# Reading a minibinder's interface with molybdenum cofactor biosynthesis protein B

The binder covers a patch of molybdenum cofactor biosynthesis protein B made of helices, a strand and nearby loops, where isoleucines and a proline lie among charged side chains.

Target sequence: MIEVGILTISDKGARGEREDRSGKVIEEIVKKIEGEVKYYRIIPDEEEIIQDELIKAVDKLHLDLILTTGGTGLGKRDVTPEATLAVIEKEVPGISEIIRSESFKQTNRAILSRGVAGIRKKSLIINLPGSPKGVEESLEIILKALPHGIEIIKGEITECAR

Starting design, a helical minibinder of 87 residues: SERELRRALRRANRYLAFWGYGLQKAREEEGASEEELARLREELERLRREAEAARTYEEAEAFIRRAREAYAAQKSPTFQKLLRLLQ

Co-folded model of the target and the binder:
């Protein structure tokens, strides 16, 4: 069983002015890899808050997979990639690369996404687009590789931790 | 100016978003009673109506001052931390 955290990054969502359909899509899709959502929060587009929540999800809650949705575009308040880069220890660029290249087949605007993916301690963190459709497409593209990647991250760190 | 008003209203909206976030943490991490949660929700609704009523730069800035006072009145460590992040 894969323990999942979902962080929906949305100013409107945090104000209570938007229903979080993207978080629901994530929860349904991760069931396909026996993922169980153990932590879910809607947070504003604030770099320090995103960092704190990612650190909590990894360092305090020890979740295997943290999926973010929102804040990956070109807007001034789109800071999820920067917050993610500040807390990861090792970037996993192939995840973001395949999401963009496969999404490009559907829309030229895929190259404007700034999402990243990386490892902190024993956890994998992945940025997904903000829209429900973007979340569905992106997560489906990478889904099959996630169990193996997570097993490596958990097993490698367990052996090193001695 | 119109630009100054828009900037102030964006700042005002941050206070609402941070309050919504703080409410989630108070419920889940600080053990807030149902009475406290109801009060925090009522206060968020009040602040939202005040922000929506602001039509001038002066009114938006006055809202921000009242919002900061509302934060300062909370005993919650979360709300005090959030207030330090807010402008």
């Amino acid at each position: 069983m894969i323990e999942v955290g979902i962080l929906t990054i949305s100013d409107k969502g945090a104000r209570g002015e938007r229903e979080d359909r993207s978080g629901k899509v994530i929860e349904e899709i991760v069931k396909k890899i026996e993922g169980e959502v153990k932590y879910y929060r809607i947070i504003p587009d604030e770099e320090e808050i995103i960092q704190d929540e990612l650190i909590k999800a990894v360092d305090k809650l020890h979740l295997d997979l943290i999926l973010t949705t929102g804040g990956t575009g070109l807007g001034k308040r789109d800071v999820t990639p920067e917050a993610t880069l500040a807390v990861i220890e090792k970037e996993v660029p192939g995840i973001s690369e395949i999401i963009r290249s496969e999404s490009f087949k559907q829309t030229n605007r895929a190259i404007l996404s700034r999402g990243v993916a990386g490892i902190r301690k024993k956890s994998l963190i992945i940025n997904l687009p903000g829209s429900p459709k973007g979340v569905e497409e992106s997560l489906e593209i990478i889904l099959k590789a996630l169990p193996h990647g997570i097993e490596i991250i958990k097993g490698e760190i367990t052996e090193c931790a001695r | 100016s119109e630009r100054e008003l828009r900037r102030a209203l964006r700042r005002a909206n941050r206070y609402l978003a941070f309050w919504g976030y703080g409410l989630q943490k108070a419920r889940e991490e600080e053990g807030a009673s149902e009475e406290e949660l109801a009060r925090l929700r009522e206060e968020l609704e009040r602040l939202r109506r005040e922000a929506e009523a602001a039509r001038t730069y002066e009114e938006a800035e006055a809202f921000i001052r009242r919002a900061r006072e509302a934060y300062a009145a909370q005993k919650s460590p979360t709300f005090q931390k959030l207030l330090r992040l807010l402008q």

Every structure here is predicted, and each outcome is computed from the modelled interface, not measured. Each step mutates the current lead, the best design so far, and is compared with it.

## The middle of helix 1

Q: What happens on mutating the binder's tyrosine 21 to histidine?

A: Predicted affinity is far lower. Tyr21 lies against the target's Arg41, Ile43, Pro44, Ile49 and Glu53, and hydrogen-bonds to Glu53. The variant cannot be placed reliably, perhaps because the smaller, more polar ring fails to span that surface.

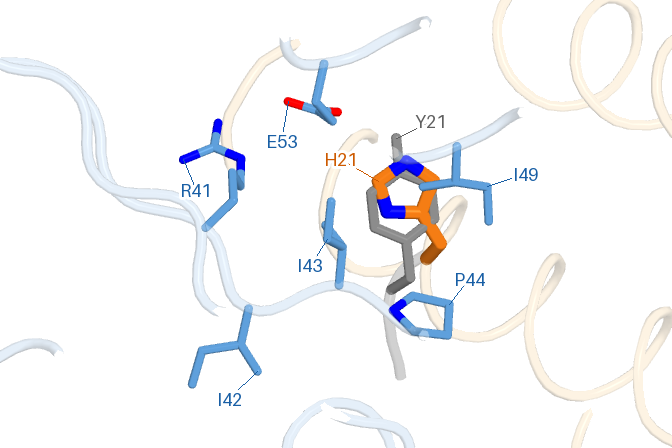
Tyrosine 21 (gray, old) to histidine (orange, new), with target residues in blue, including Ile43, Pro44 and Glu53. The close-ups each come from a single predicted structure, whose polar contacts are dashed; only those that persist from model to model count as bonds in the text.

Q: And phenylalanine 18 to tyrosine, a turn earlier on the helix?

A: This is a much poorer predicted binder. Both rings touch the target's Pro44, Glu46 and Ile49, and tyrosine adds a hydrogen bond to Glu46. The contacts don't explain the loss, though partly burying a hydroxyl may be costly.

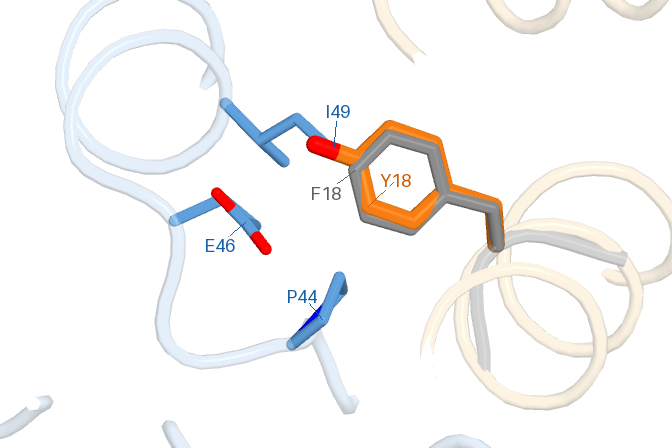
Phenylalanine 18 to tyrosine, with target Pro44, Glu46 and Ile49.

Q: How does the binder fare with asparagine 13 to leucine?

A: It comes out far behind in the prediction. Asn13 rests against the target's Arg15, whereas the variant has no dependable placement. A polar amide may suit that charged neighbour better than a hydrocarbon does.

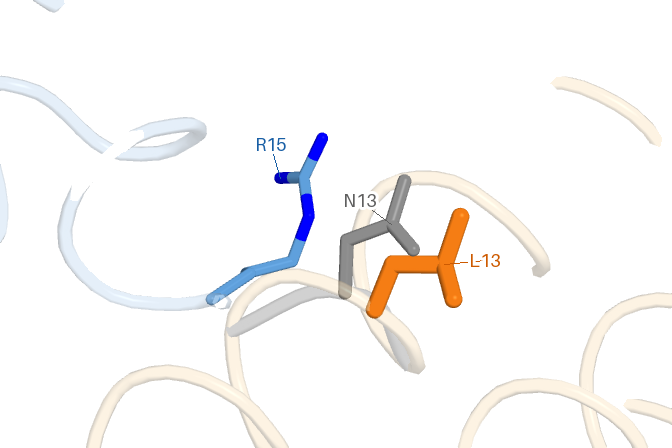
Asparagine 13 to leucine, overlaid on the earlier design's pose, with target Arg15.

Q: What about the binder's leucine 16 to glutamate?

A: It is predicted to bind much worse. Leu16 also touches the target's Arg15, and although glutamate could pair with arginine, no convincing complex emerges. The position probably needs nonpolar contact with the arginine.

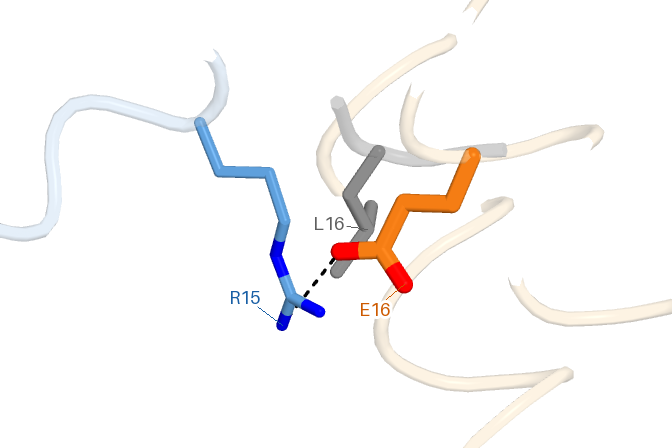
Leucine 16 to glutamate, with target Arg15.

## Along helix 1 and across to helix 2

Q: What does glutamate 29 to aspartate do at the end of the binder's helix 1?

A: It scores above the starting design and becomes the current lead. Asp29 keeps the salt bridges to the target's Arg41 and Lys56 but no longer sits close to its Glu53. The shorter acid plausibly retains the attraction with less repulsion.

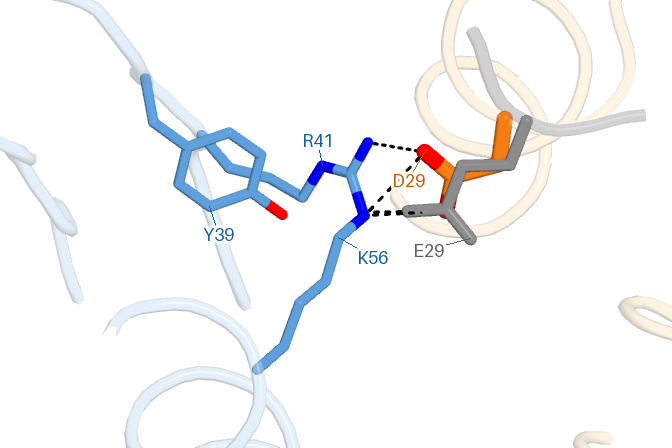
Glutamate 29 to aspartate, with target Tyr39, Arg41 and Lys56.

Q: With Asp29 carried forward, what follows from the binder's phenylalanine 18 to lysine?

A: Predicted affinity is much lower. Lysine still touches the target's Glu46 and Ile49 but loses Pro44. It forms a salt bridge with Glu46 while the binder's Arg14 loses its own, so it seems merely to trade bridges while putting charge beside a nonpolar surface.

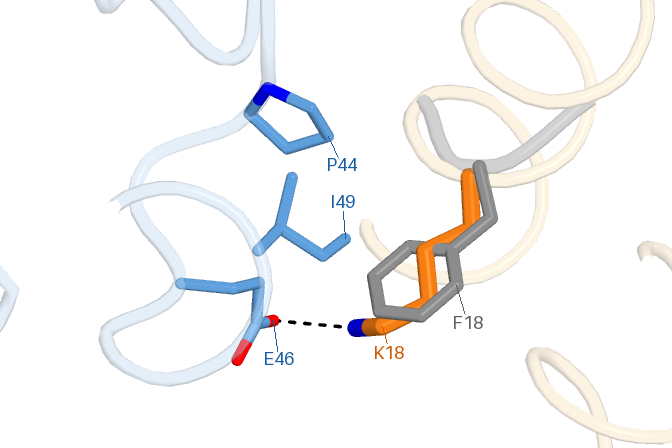
Phenylalanine 18 to lysine, with target Pro44, Glu46 and Ile49.

Q: Suppose helix 1 takes both leucine 16 to valine and lysine 25 to arginine?

A: The pair scores about level with the current lead and is not kept. Val16 still meets the target's Arg15, and position 25 remains a positive charge near the target's Arg41. The binder's Arg48 gains contact with the target's Glu17, without evident benefit.

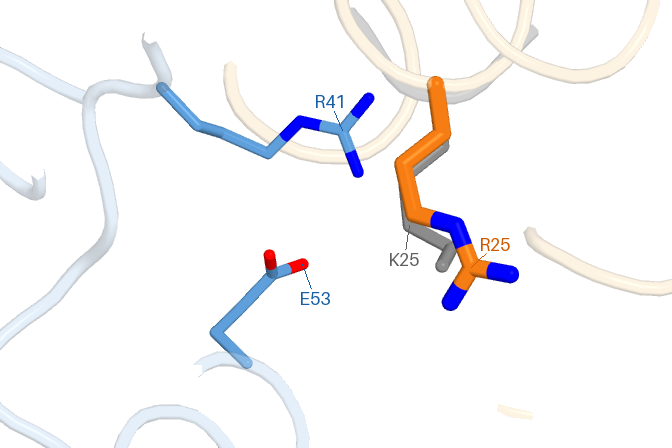
Lysine 25 to arginine, with target Arg41 and Glu53.

Q: What is the effect of the binder's alanine 17 to tyrosine?

A: The design scores far below the current lead. Ala17 sits against the target's Arg15, and with tyrosine the binding arrangement becomes uncertain. There is probably too little room for a ring.

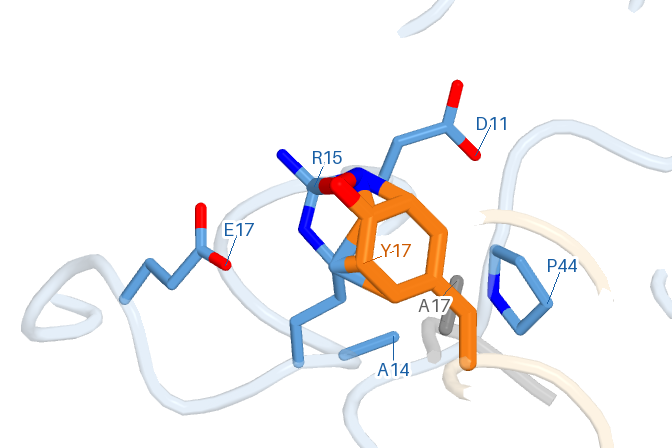
Alanine 17 to tyrosine, with target residues including Asp11, Arg15 and Pro44.

Q: How about glycine 20 to glutamate on helix 1, with leucine 44 to phenylalanine on helix 2?

A: Together they make a far poorer predicted binder. Gly20 only grazes the target's Ala14, as Leu44 does its Arg15. The variant has no trustworthy pose, and this step alone cannot separate the two mutations.

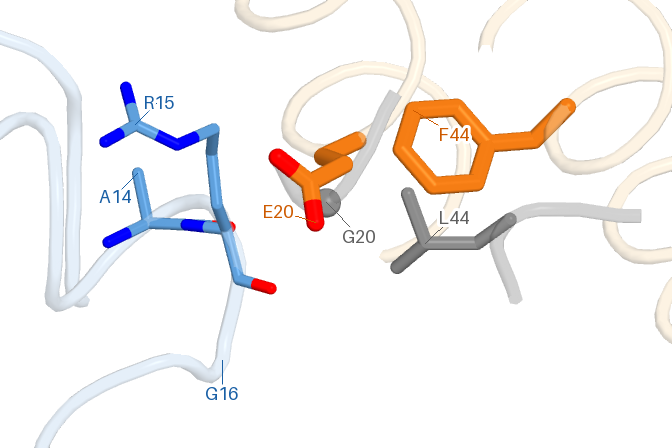
Glycine 20 to glutamate and leucine 44 to phenylalanine, with target Ala14, Arg15 and Gly16.

Q: Where does the binder's tyrosine 21 to glutamine land?

A: It lands far behind in the prediction, with no reliable placement. Glutamine can form hydrogen bonds, but presumably cannot replace the ring's broad contact with the target's Ile43, Pro44 and Ile49.

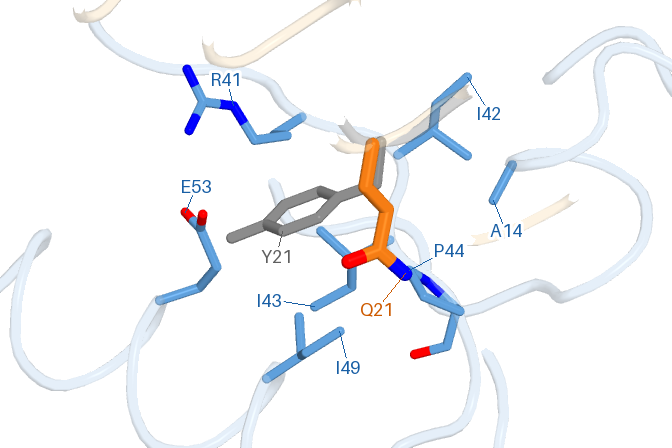
Tyrosine 21 to glutamine, overlaid on the earlier design's pose, with target residues including Ile43, Ile49 and Glu53.

Q: What comes of the binder's glycine 20 to phenylalanine?

A: The variant is predicted to bind far worse, and its position on the target is unresolved. Glycine has no side chain, so its light contact with the target's Ala14 may reflect a tight approach with no cavity to fill.

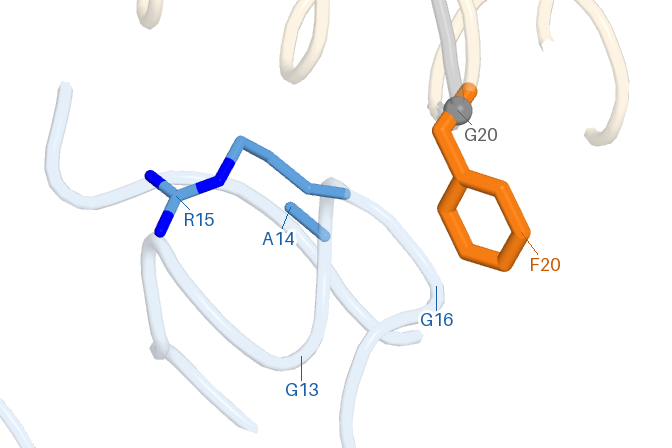
Glycine 20 to phenylalanine, with target Gly13, Ala14, Arg15 and Gly16.

Q: And the binder's phenylalanine 18 to valine?

A: Predicted affinity is higher, and Val18 joins Asp29 in the current lead. Valine gives up the target's Pro44 but keeps Glu46 and Ile49. The binder's Arg14, Ala17 and Leu85 gain contacts with the target's Arg77, Asp11 and Ile49, respectively. A smaller side chain that stays nonpolar, unlike tyrosine or lysine, may let its neighbours settle closer.

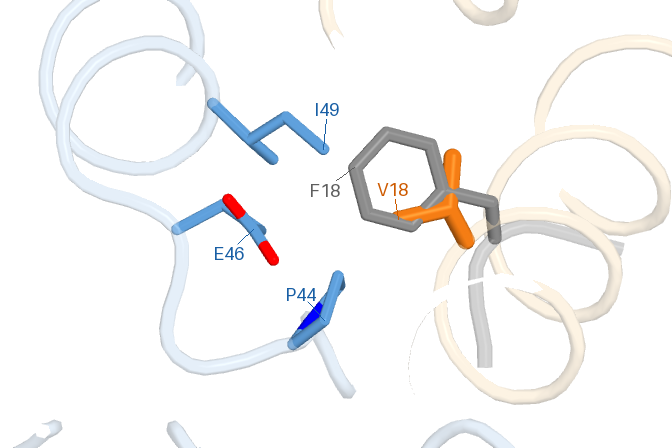
Phenylalanine 18 to valine, with target Pro44, Glu46 and Ile49.

## Around the target's Arg15

Q: What does the binder's leucine 16 to valine do by itself?

A: Predicted affinity is essentially unchanged, so the current lead stays. Either side chain touches the target's Arg15. Given the glutamate result, nonpolar character seems to matter more here than exact size.

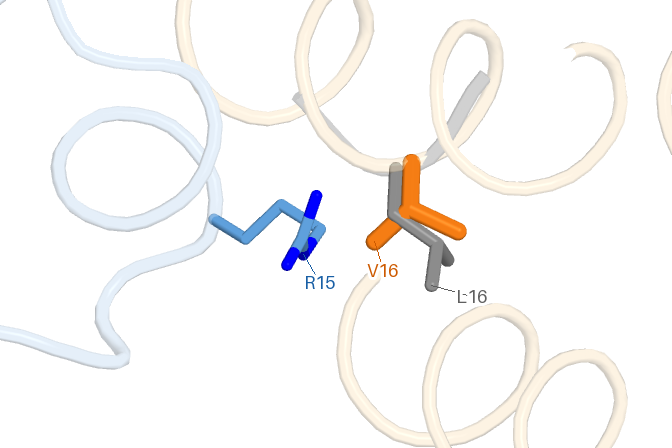
Leucine 16 to valine, with target Arg15.

Q: What if the binder combines leucine 16 to valine with leucine 44 to phenylalanine?

A: This is a better predicted binder, and both mutations are carried forward. Val16 maintains contact with the target's Arg15, and Phe44 lies against that arginine where leucine hardly reached. Since valine alone changes little, the ring probably supplies the gain, at least alongside Val16. That also casts suspicion on Glu20 in the earlier pairing.

The gain comes despite the binder's Ala17 losing contact with the target's Asp11, and the binder's Arg48 losing its salt bridge to the target's Glu17. The binder's Asp29 also moves near the target's Glu53, so avoiding that repulsion appears not to be essential.

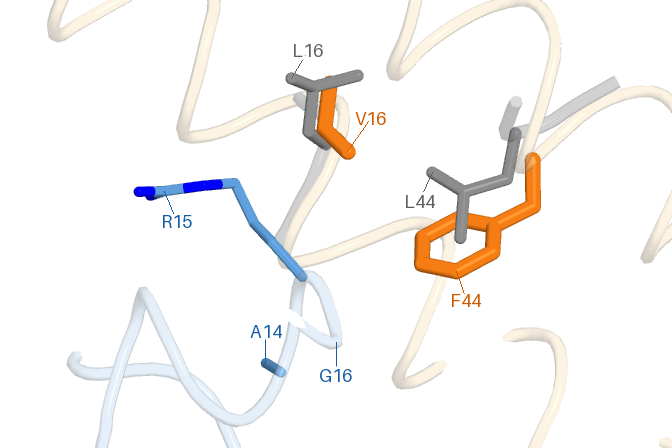
Leucine 44 to phenylalanine and leucine 16 to valine, with target Ala14, Arg15 and Gly16.

## The target's strand and acidic helix

Q: How does the binder respond to tyrosine 21 to phenylalanine?

A: It scores below the current lead, though the drop is smaller than with histidine or glutamine. The ring keeps the same target neighbours but loses the hydrogen bond to Glu53, suggesting that ring and hydroxyl both contribute.

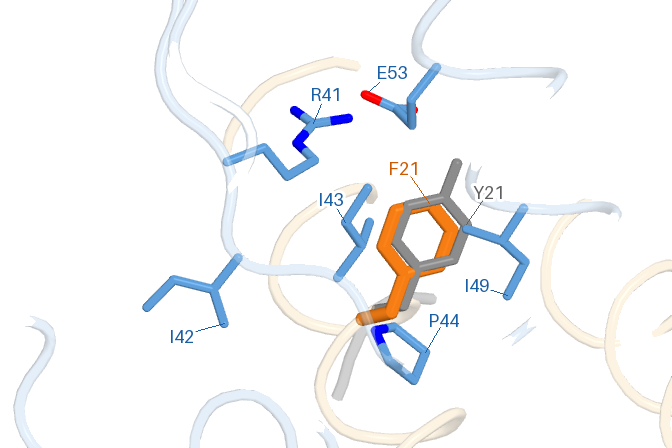
Tyrosine 21 to phenylalanine, with target residues including Pro44, Ile49 and Glu53.

Q: What does tyrosine 21 to glutamine do now that the binder carries Val16, Val18 and Phe44?

A: Again predicted affinity is far lower, and no credible pose is found. The intervening mutations apparently cannot compensate for removing the ring from the target's nonpolar patch.

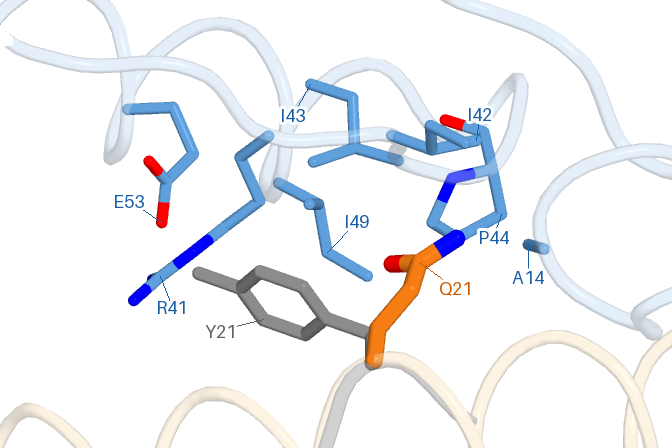
Tyrosine 21 to glutamine, superimposed on the earlier design's pose, with target residues including Arg41, Pro44 and Glu53.

Q: What about lysine 81 to arginine, on the binder's helix 4?

A: It is predicted to bind about as well, and Lys81 stays. Lysine forms a salt bridge with the target's Asp52, while arginine reaches Glu48 too. The added bridge may bring little because water competes for these charges.

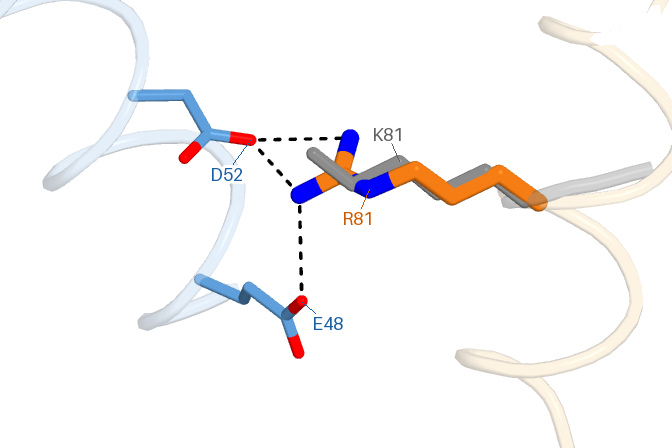
Lysine 81 to arginine, with target Glu48 and Asp52.

## The whole interface

The best design overall carries leucine 16 to valine, phenylalanine 18 to valine, glutamate 29 to aspartate and leucine 44 to phenylalanine. It comes out far ahead of the start in the prediction, with a confidently modelled interface.

Final sequence: SERELRRALRRANRYVAVWGYGLQKAREDEGASEEELARLREEFERLRREAEAARTYEEAEAFIRRAREAYAAQKSPTFQKLLRLLQ

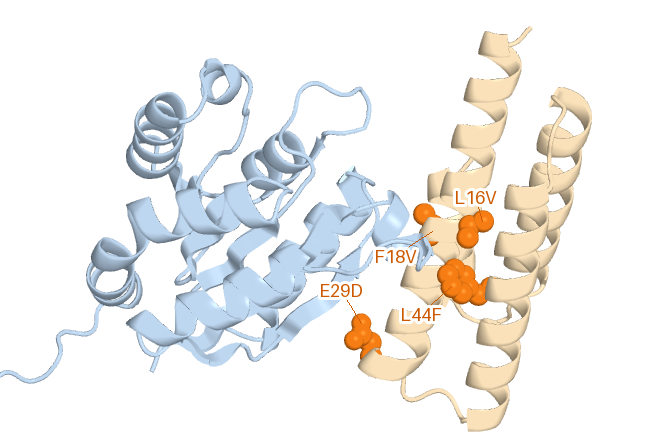
The final complex, with the target pale blue, the binder pale orange and side chains that differ from the start as orange spheres.

The predictions favor a binder anchored by Tyr21, with its ring on the target's Ile43, Pro44 and Ile49 and its hydroxyl bonded to Glu53. Beside it, position 18 does best with small, nonpolar valine. Around the target's Arg15, they favor polar Asn13, nonpolar leucine or valine at 16, small Ala17 and aromatic Phe44, with glycine retained at 20. A short acid at binder position 29 suits the target's Arg41 and Lys56, and either lysine or arginine at 81 serves the target's Asp52.

In the binder, the predictions argue against replacing Tyr21, adding bulk at 17 or 20, or placing leucine at 13, an acid at 16, or tyrosine or lysine at 18. An extra hydrogen bond or salt bridge does not by itself ensure higher predicted affinity on this surface.